# Side-chain changes in a minibinder against bacterial DnaJ

The target, from the bacterial molecular chaperone DnaJ: MTKRSETFLSLVHSDPANPLFRFSLGQCLLQEGKAQDALIHLEKAAAAKADWMMPKILLGKCYLALGQKEPAKVVLQEALQCAVSQGHEDPEAELRVLLSQL

The starting binder, a 93-residue minibinder: NEMRELYVRAVVPIAESFVEFYGDERLAELYEEVEELAEGPVSAKLIRAIIKFLRLAIKVSGGEIKDPLEKLIKTLRGYLVEVAEEEARSENQ

In silico complex, binder last:
């Protein structure tokens, strides 16, 4: 049975310029407990669109899973700025809670 | 089937992320409809529901990732044309 992350690797290979596939692959890898593997793909998704909040949140979760609290704070603060500037109230509230616990 | 693989591999994780991260009740309700339709065979109704979800996701997100989402919608429209034509032929049997 093929893991979802292996399927998304095929999608990334077929269209490497599409950041949605990088994001989806990173999310699947993180859900599979492979935070180190997820990191590179989420970094590429975040780099493709600087004001895209969602990959920054997942990057923060990757860093926390790896015990890297300082990089997690940096990227989650970047995600918070995206939420504030773009008016995403629910993510803003959740990010403020998460950051307060670090 | 290619459409079902696209649904499982791309649509589901994107939709789950949007529903989770934006907290929009309209997105959540529309995704529930998509999930129900996806339990059955690939249908024009399923594909239309997915496209409707993705268009709402563009609106809710403020357009920050509009171009990648529109590329996915374009692919889905191709499948929609094929599936809708197949359904029309079946209804005329």
């Amino acid at each position: 049975m093929t893991k979802r992350s292996e399927t998304f690797l095929s999608l990334v290979h077929s269209d490497p310029a599409n950041p949605l596939f990088r994001f989806s692959l990173g999310q699947c890898l993180l859900q599979e407990g492979k935070a180190q593997d997820a990191l590179i793909h989420l970094e590429k998704a975040a780099a493709a669109k600087a004001d895209w909040m969602m990959p920054k949140i997942l990057l923060g979760k990757c860093y926390l899973a790896l015990g890297q609290k300082e990089p997690a704070k940096v990227v989650l603060q970047e995600a918070l700025q995206c939420a504030v500037s773009q008016g995403h109230e629910d993510p803003e509230a959740e990010l403020r809670v998460l950051l307060s616990q670090l | 089937n290619e459409m079902r693989e696209l649904y499982v591999r791309a649509v589901v994780p994107i939709a789950e992320s949007f529903v989770e991260f934006y907290g929009d009740e309209r997105l959540a309700e529309l995704y529930e409809e998509v999930e129900e339709l996806a339990e059955g065979p690939v249908s024009a109704k399923l594909i239309r529901a997915i496209i409707k979800f993705l268009r709402l996701a563009i609106k809710v997100s403020g357009g920050e990732i509009k171009d990648p989402l529109e590329k996915l919608i374009k692919t889905l429209r191709g499948y929609l044309v094929e599936v809708a034509e197949e359904e029309a032929r079946s209804e005329n049997q």

The site was largely helical, with hydrophobic target residues such as Phe8, Leu11, Leu20, Phe21 and Met54 alongside polar ones such as Arg4 and Gln27. Loops contributed Asp15, Asp51 and Trp52, among others. The binder met this surface with its first helix, a loop containing Glu64 and Ile65, and its fourth helix.

All structures and effects on binding were computed from a structure prediction model's assessment of the interface, and none was measured. Each design was compared with its parent, the best design up to that point.

## 1. Binder positions 9 and 17

Glycine in place of Arg9, with aspartate in place of Ser17, gave a poorer predicted binder. In the parent, Arg9 lay against the target's Thr7 and Leu11, while Ser17 touched its Phe23 and hydrogen-bonded to its Gln27. The variant could not be placed reliably. Glycine may have loosened the helix, or aspartate may have been costly to bury, but the effects were not separated.

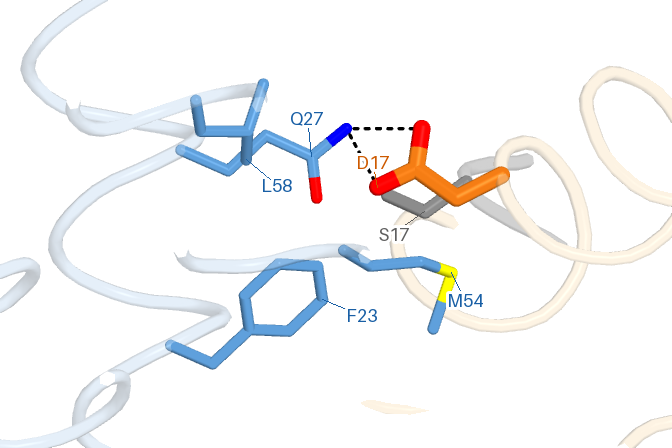
Aspartate in place of Ser17 near target Phe23 and Gln27, with the old side chain gray, the new one orange and target residues blue. Throughout, dashed lines are the polar contacts of just the one model drawn; the discussion ignores those that don't recur across predictions.

## 2. Binder positions 10 and 64

With aspartate in place of Ala10 and asparagine in place of Glu64, the modelled interface deteriorated. Ala10 had rested on the target's Phe21, and Glu64 had touched its Trp52 and made a backbone hydrogen bond to its Lys49. No dependable pose emerged. A charge beside an aromatic ring was a plausible liability, though either change could have been responsible.

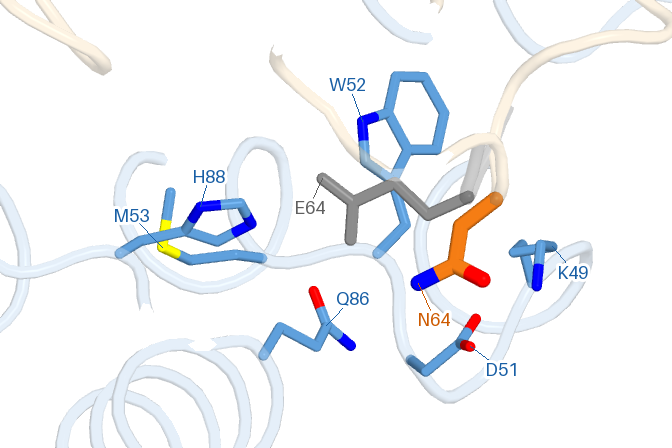
Asparagine in place of Glu64, overlaid on the parent's pose, near target Lys49, Asp51 and Trp52.

## 3. Binder position 9

Asparagine in place of Arg9 left predicted affinity about the same. The shorter side chain exchanged the target's Thr7 and Leu11 for its Phe8. The binder's Glu2 and Leu6 took over the vacated contacts, and its Pro13 gained a backbone hydrogen bond to target Gln27. Arginine thus seemed dispensable, but the parent was retained.

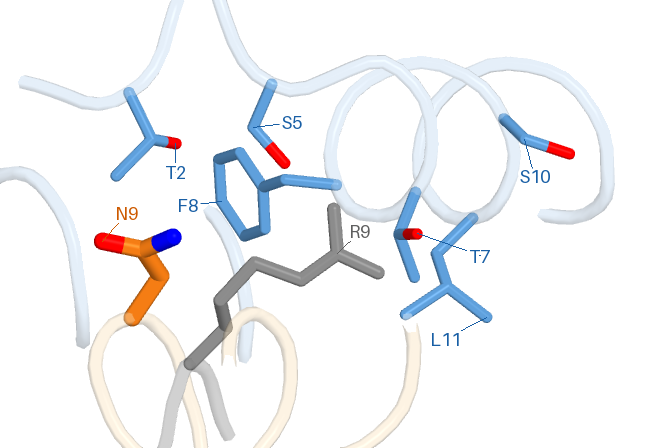
Asparagine in place of Arg9 near target Thr7, Phe8 and Leu11.

## 4. Binder position 68

Lysine in place of Pro68 was a predicted loss. The proline, in the fourth helix, had sat against the target's Pro19 and Leu20, and the variant's position was uncertain. A compact nonpolar ring probably suited that patch better than a long, charged chain.

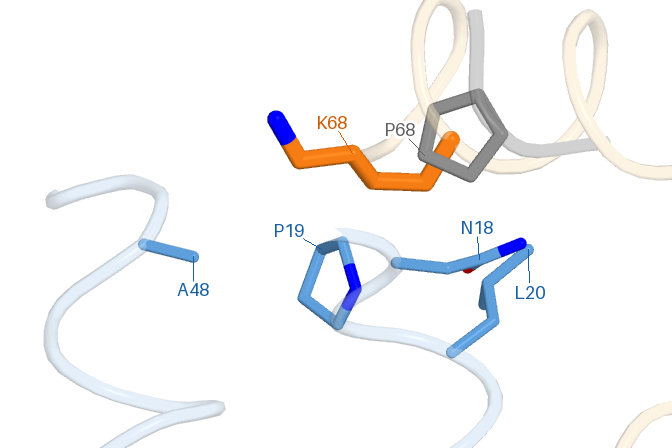
Lysine in place of Pro68 near target Asn18, Pro19 and Leu20.

## 5. Binder position 65

With valine in place of Ile65, the design was predicted to bind worse. Isoleucine had reached from the loop to the target's Trp52, whereas the valine design found no convincing pose. Valine is also branched and hydrophobic but is one carbon smaller, which suggested that reach mattered here.

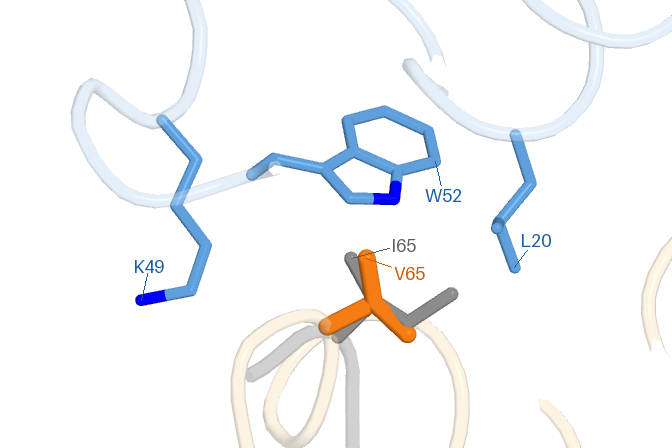
Valine in place of Ile65 near target Leu20, Lys49 and Trp52.

## 6. Binder position 17

Tyrosine in place of Ser17 lowered predicted affinity. Serine had fitted beside the target's Phe23 while hydrogen-bonding to its Gln27. The variant could not be positioned with confidence. Tyrosine keeps a hydroxyl but carries it on a large ring, for which there was probably too little room.

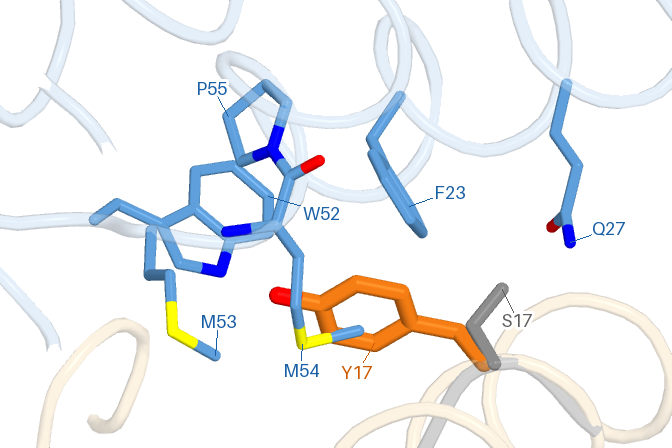
Tyrosine in place of Ser17, overlaid on the parent's pose, near target Phe23, Gln27 and Met54.

## 7. Binder position 65

Aspartate in place of Ile65 made a poorer predicted binder. The parent's contact with target Trp52 gave way to an unresolved binding mode. Like valine, aspartate is shorter than isoleucine, and it also brings a charge. Both results suggested that the tryptophan needed a sizeable hydrophobic partner.

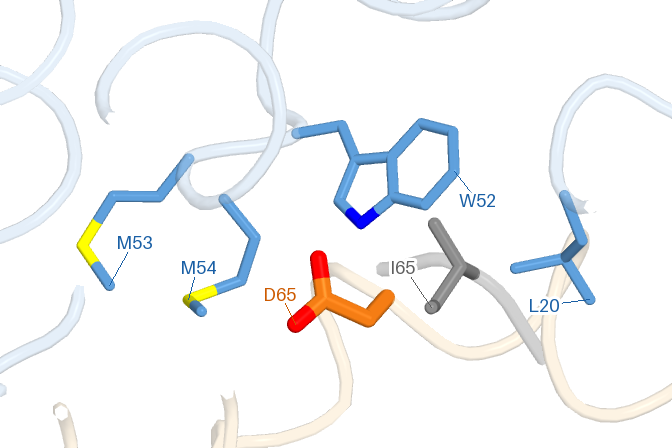
Aspartate in place of Ile65 near target Leu20, Trp52 and Met54.

## 8. Binder positions 9 and 64

Histidine in place of Arg9 and threonine in place of Glu64 brought no appreciable predicted change. His9 lay against the target's Arg4, Thr7 and Phe8 and hydrogen-bonded to the Arg4 backbone, but left Leu11. Thr64 kept glutamate's contacts with target Lys49 and Trp52, adding contact with Asp51 and a hydrogen bond to Gln86. These extra interactions yielded no net benefit, and the starting design remained the parent.

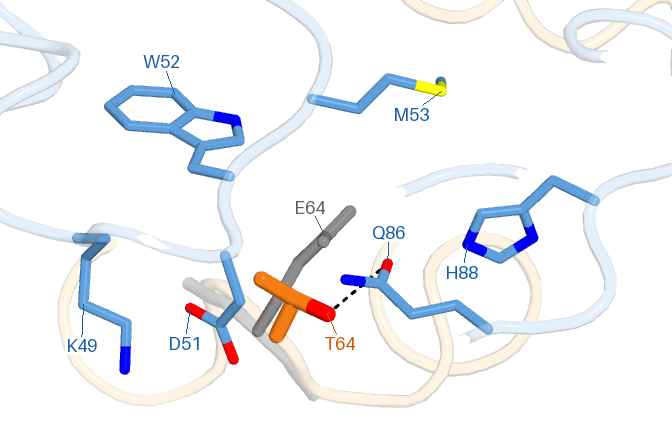
Threonine in place of Glu64 near target Lys49, Asp51, Trp52 and Gln86.

## 9. Binder position 6

Isoleucine in place of Leu6 produced a large predicted gain. Leucine had made no consistent contact, and isoleucine only grazed the target's Thr7, too little to explain the result. Nearby, however, the binder's Tyr7 gained contact with target Phe21, its Ala10 moved from that ring to target Phe8, and its Ile14 also met Phe8. Branching closer to the backbone may have reseated the first helix on these aromatic residues. This design became the parent.

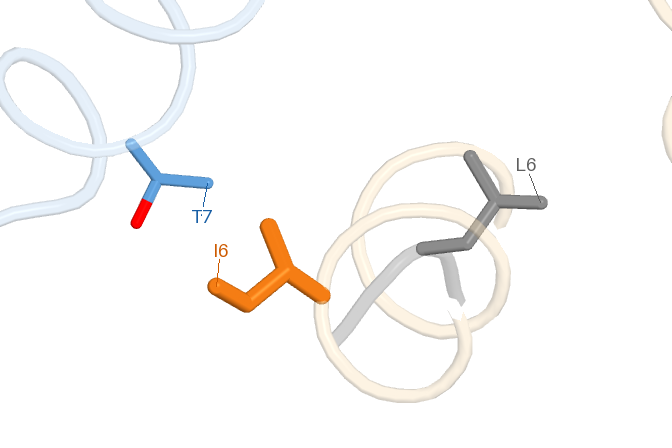
Isoleucine in place of Leu6 near target Thr7.

## 10. Binder positions 10 and 39

With glycine in place of Ala10 and lysine in place of Glu39, predicted binding was essentially unchanged. Alanine's contact with target Phe8 dwindled to a light touch on Phe8 and Leu11, while the binder's Ile6 and Tyr7 gained contact with that leucine, perhaps compensating. Position 39, in the second helix, had no lasting target contact with either charge. Neither change was carried forward from this design.

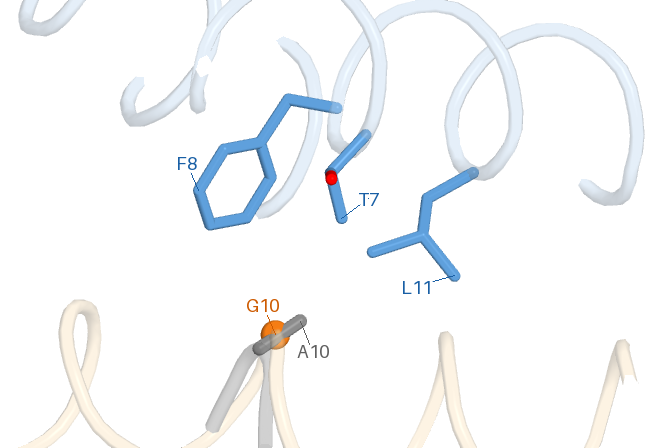
Glycine in place of Ala10 near target Thr7, Phe8 and Leu11.

## 11. Binder positions 13 and 55

The modelled interface improved with isoleucine in place of Pro13 and glutamate in place of Arg55. Position 13 lay against the target's Arg4 and Phe8 both before and after, and position 55, in the third helix, engaged the target in neither design. The contacts therefore did not explain the gain. Replacing proline restores a backbone NH and may have steadied the first helix, but the charge reversal could also have contributed. Both changes were kept.

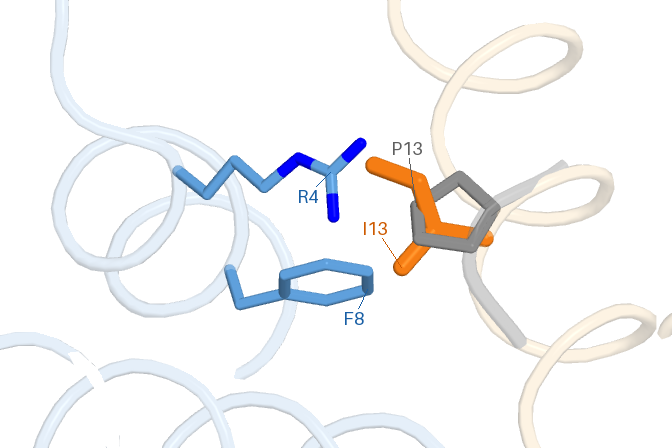
Isoleucine in place of Pro13 near target Arg4 and Phe8.

## 12. Binder positions 10 and 21

Glycine in place of Ala10, with isoleucine in place of the binder's Phe21, gave a better predicted binder. The phenylalanine had spanned target Phe23, Met54, Ile57 and Leu58, of which isoleucine retained only Met54. Gly10 merely brushed target Thr7, Phe8 and Leu11, but the binder's Ile6 gained contact with Thr7 and Ser10, and its Tyr7 with Leu11. Smaller side chains may have let the helix settle closer. Neither change was tested alone, and both entered the new parent.

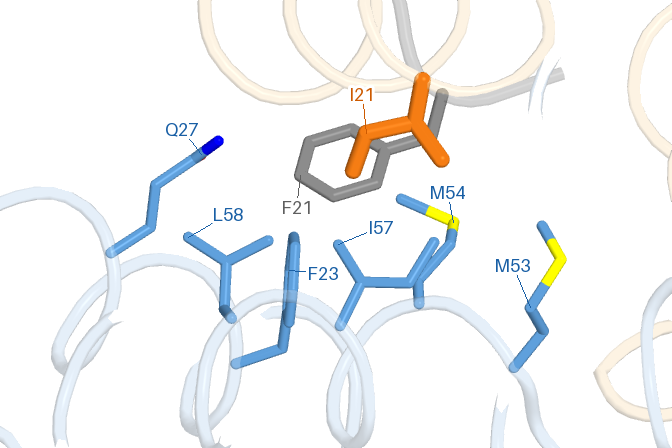
Isoleucine in place of the binder's Phe21 near target Phe23, Met54, Ile57 and Leu58.

## 13. Binder positions 6 and 7

Serine in place of Ile6 and aspartate in place of Tyr7 caused a large predicted loss. Ile6 had covered the target's Thr7, Ser10 and Leu11, and Tyr7 its Leu11 and Phe21. The replacements made only glancing contacts. Small polar groups probably left this hydrophobic patch poorly covered, although the share of each change was unknown.

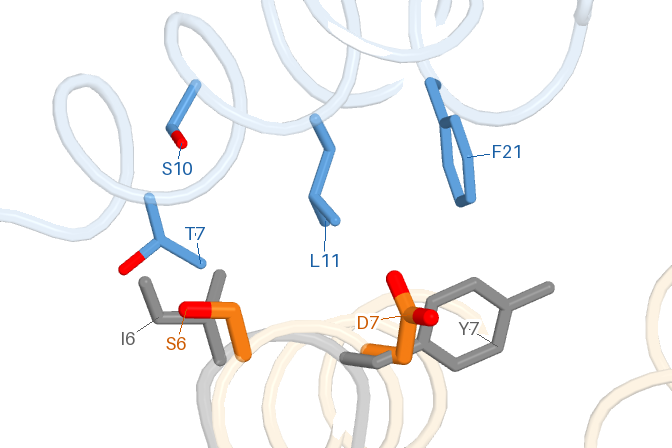
Serine in place of Ile6 and aspartate in place of Tyr7 near target Thr7, Ser10, Leu11 and Phe21.

## 14. Binder positions 18 and 64

Predicted affinity held roughly level with tryptophan in place of Phe18 and leucine in place of Glu64. The larger ring touched the same target residues, Leu20 and Met54. Leucine removed a negative charge near target Asp51, still touched that residue, and exchanged Gln86 for Trp52. The binder's Ile21 also reached target Phe23. Despite the apparent relief of repulsion, the pair offered no advantage and was not adopted.

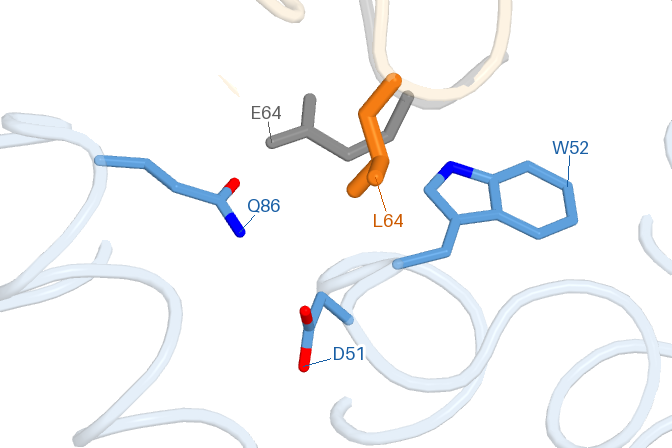
Leucine in place of Glu64 near target Asp51, Trp52 and Gln86.

## 15. Binder position 13

With valine in place of Ile13, the design was predicted to bind about as well as its parent. Valine preserved the contacts with target Arg4 and Phe8, so isoleucine's extra carbon appeared to matter little here, unlike at position 65. Isoleucine stayed.

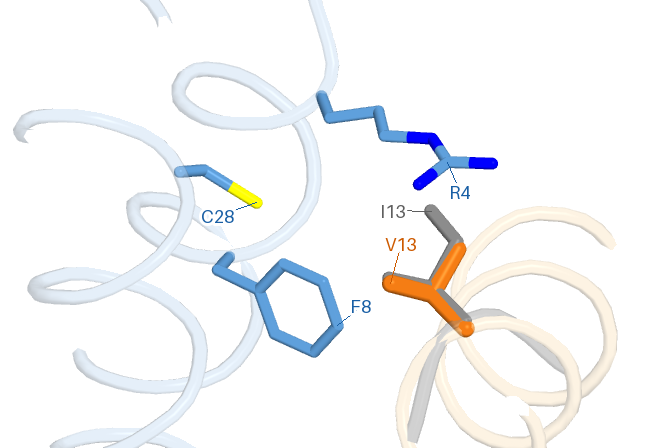
Valine in place of Ile13 near target Arg4 and Phe8.

## 16. Binder position 16

Glutamine in place of Glu16 was neutral for predicted binding. A salt bridge to target Arg4 faded to a marginal contact, and the binder's Ile6 lost contact with target Thr7. The ion pair may have been worth little because it competed with water. The parent kept its glutamate.

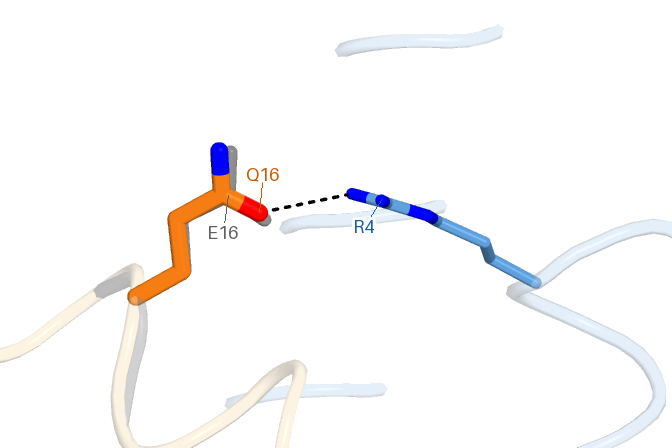
Glutamine in place of Glu16 near target Arg4.

## What the target favors

Design 12 was the best overall. It carried Ile6, Gly10, Ile13, Ile21 and Glu55, had a confidently modelled interface, and was predicted to bind far better than the starting design.

Its sequence: NEMREIYVRGVVIIAESFVEIYGDERLAELYEEVEELAEGPVSAKLIRAIIKFLELAIKVSGGEIKDPLEKLIKTLRGYLVEVAEEEARSENQ

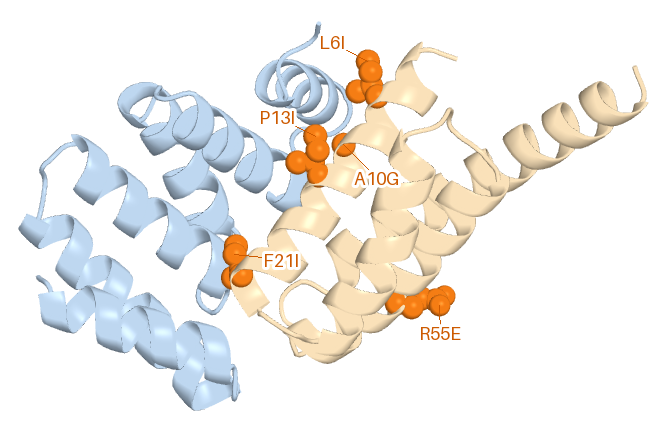
The final complex, with the target pale blue, the binder pale orange and side chains that differ from the start as orange spheres.

The predictions favored hydrophobic coverage along the binder's first helix. Isoleucine at 6 and tyrosine at 7 covered the target's Thr7, Leu11 and Phe21. Isoleucine or valine served at 13, against target Phe8, and alanine or glycine fitted at 10. An aromatic residue at 18 and isoleucine at 21 met target Met54, while a small polar serine suited position 17, beside target Gln27.

Beyond that helix, the predictions favored isoleucine at 65 against target Trp52 and proline at 68 against target Pro19 and Leu20. The binder's Ile14, Tyr22, Leu69 and Leu72 added nonpolar contact, and its Lys71 paired with target Asp15, but these were never varied. Positions 9, 16 and 64 tolerated some alternatives without predicted benefit.

The changes to avoid, by these predictions, were small polar residues at both 6 and 7, tyrosine at 17, a shorter side chain at 65 and lysine at 68. Aspartate at 10 or 17 was also suspect, although each appeared only alongside another change.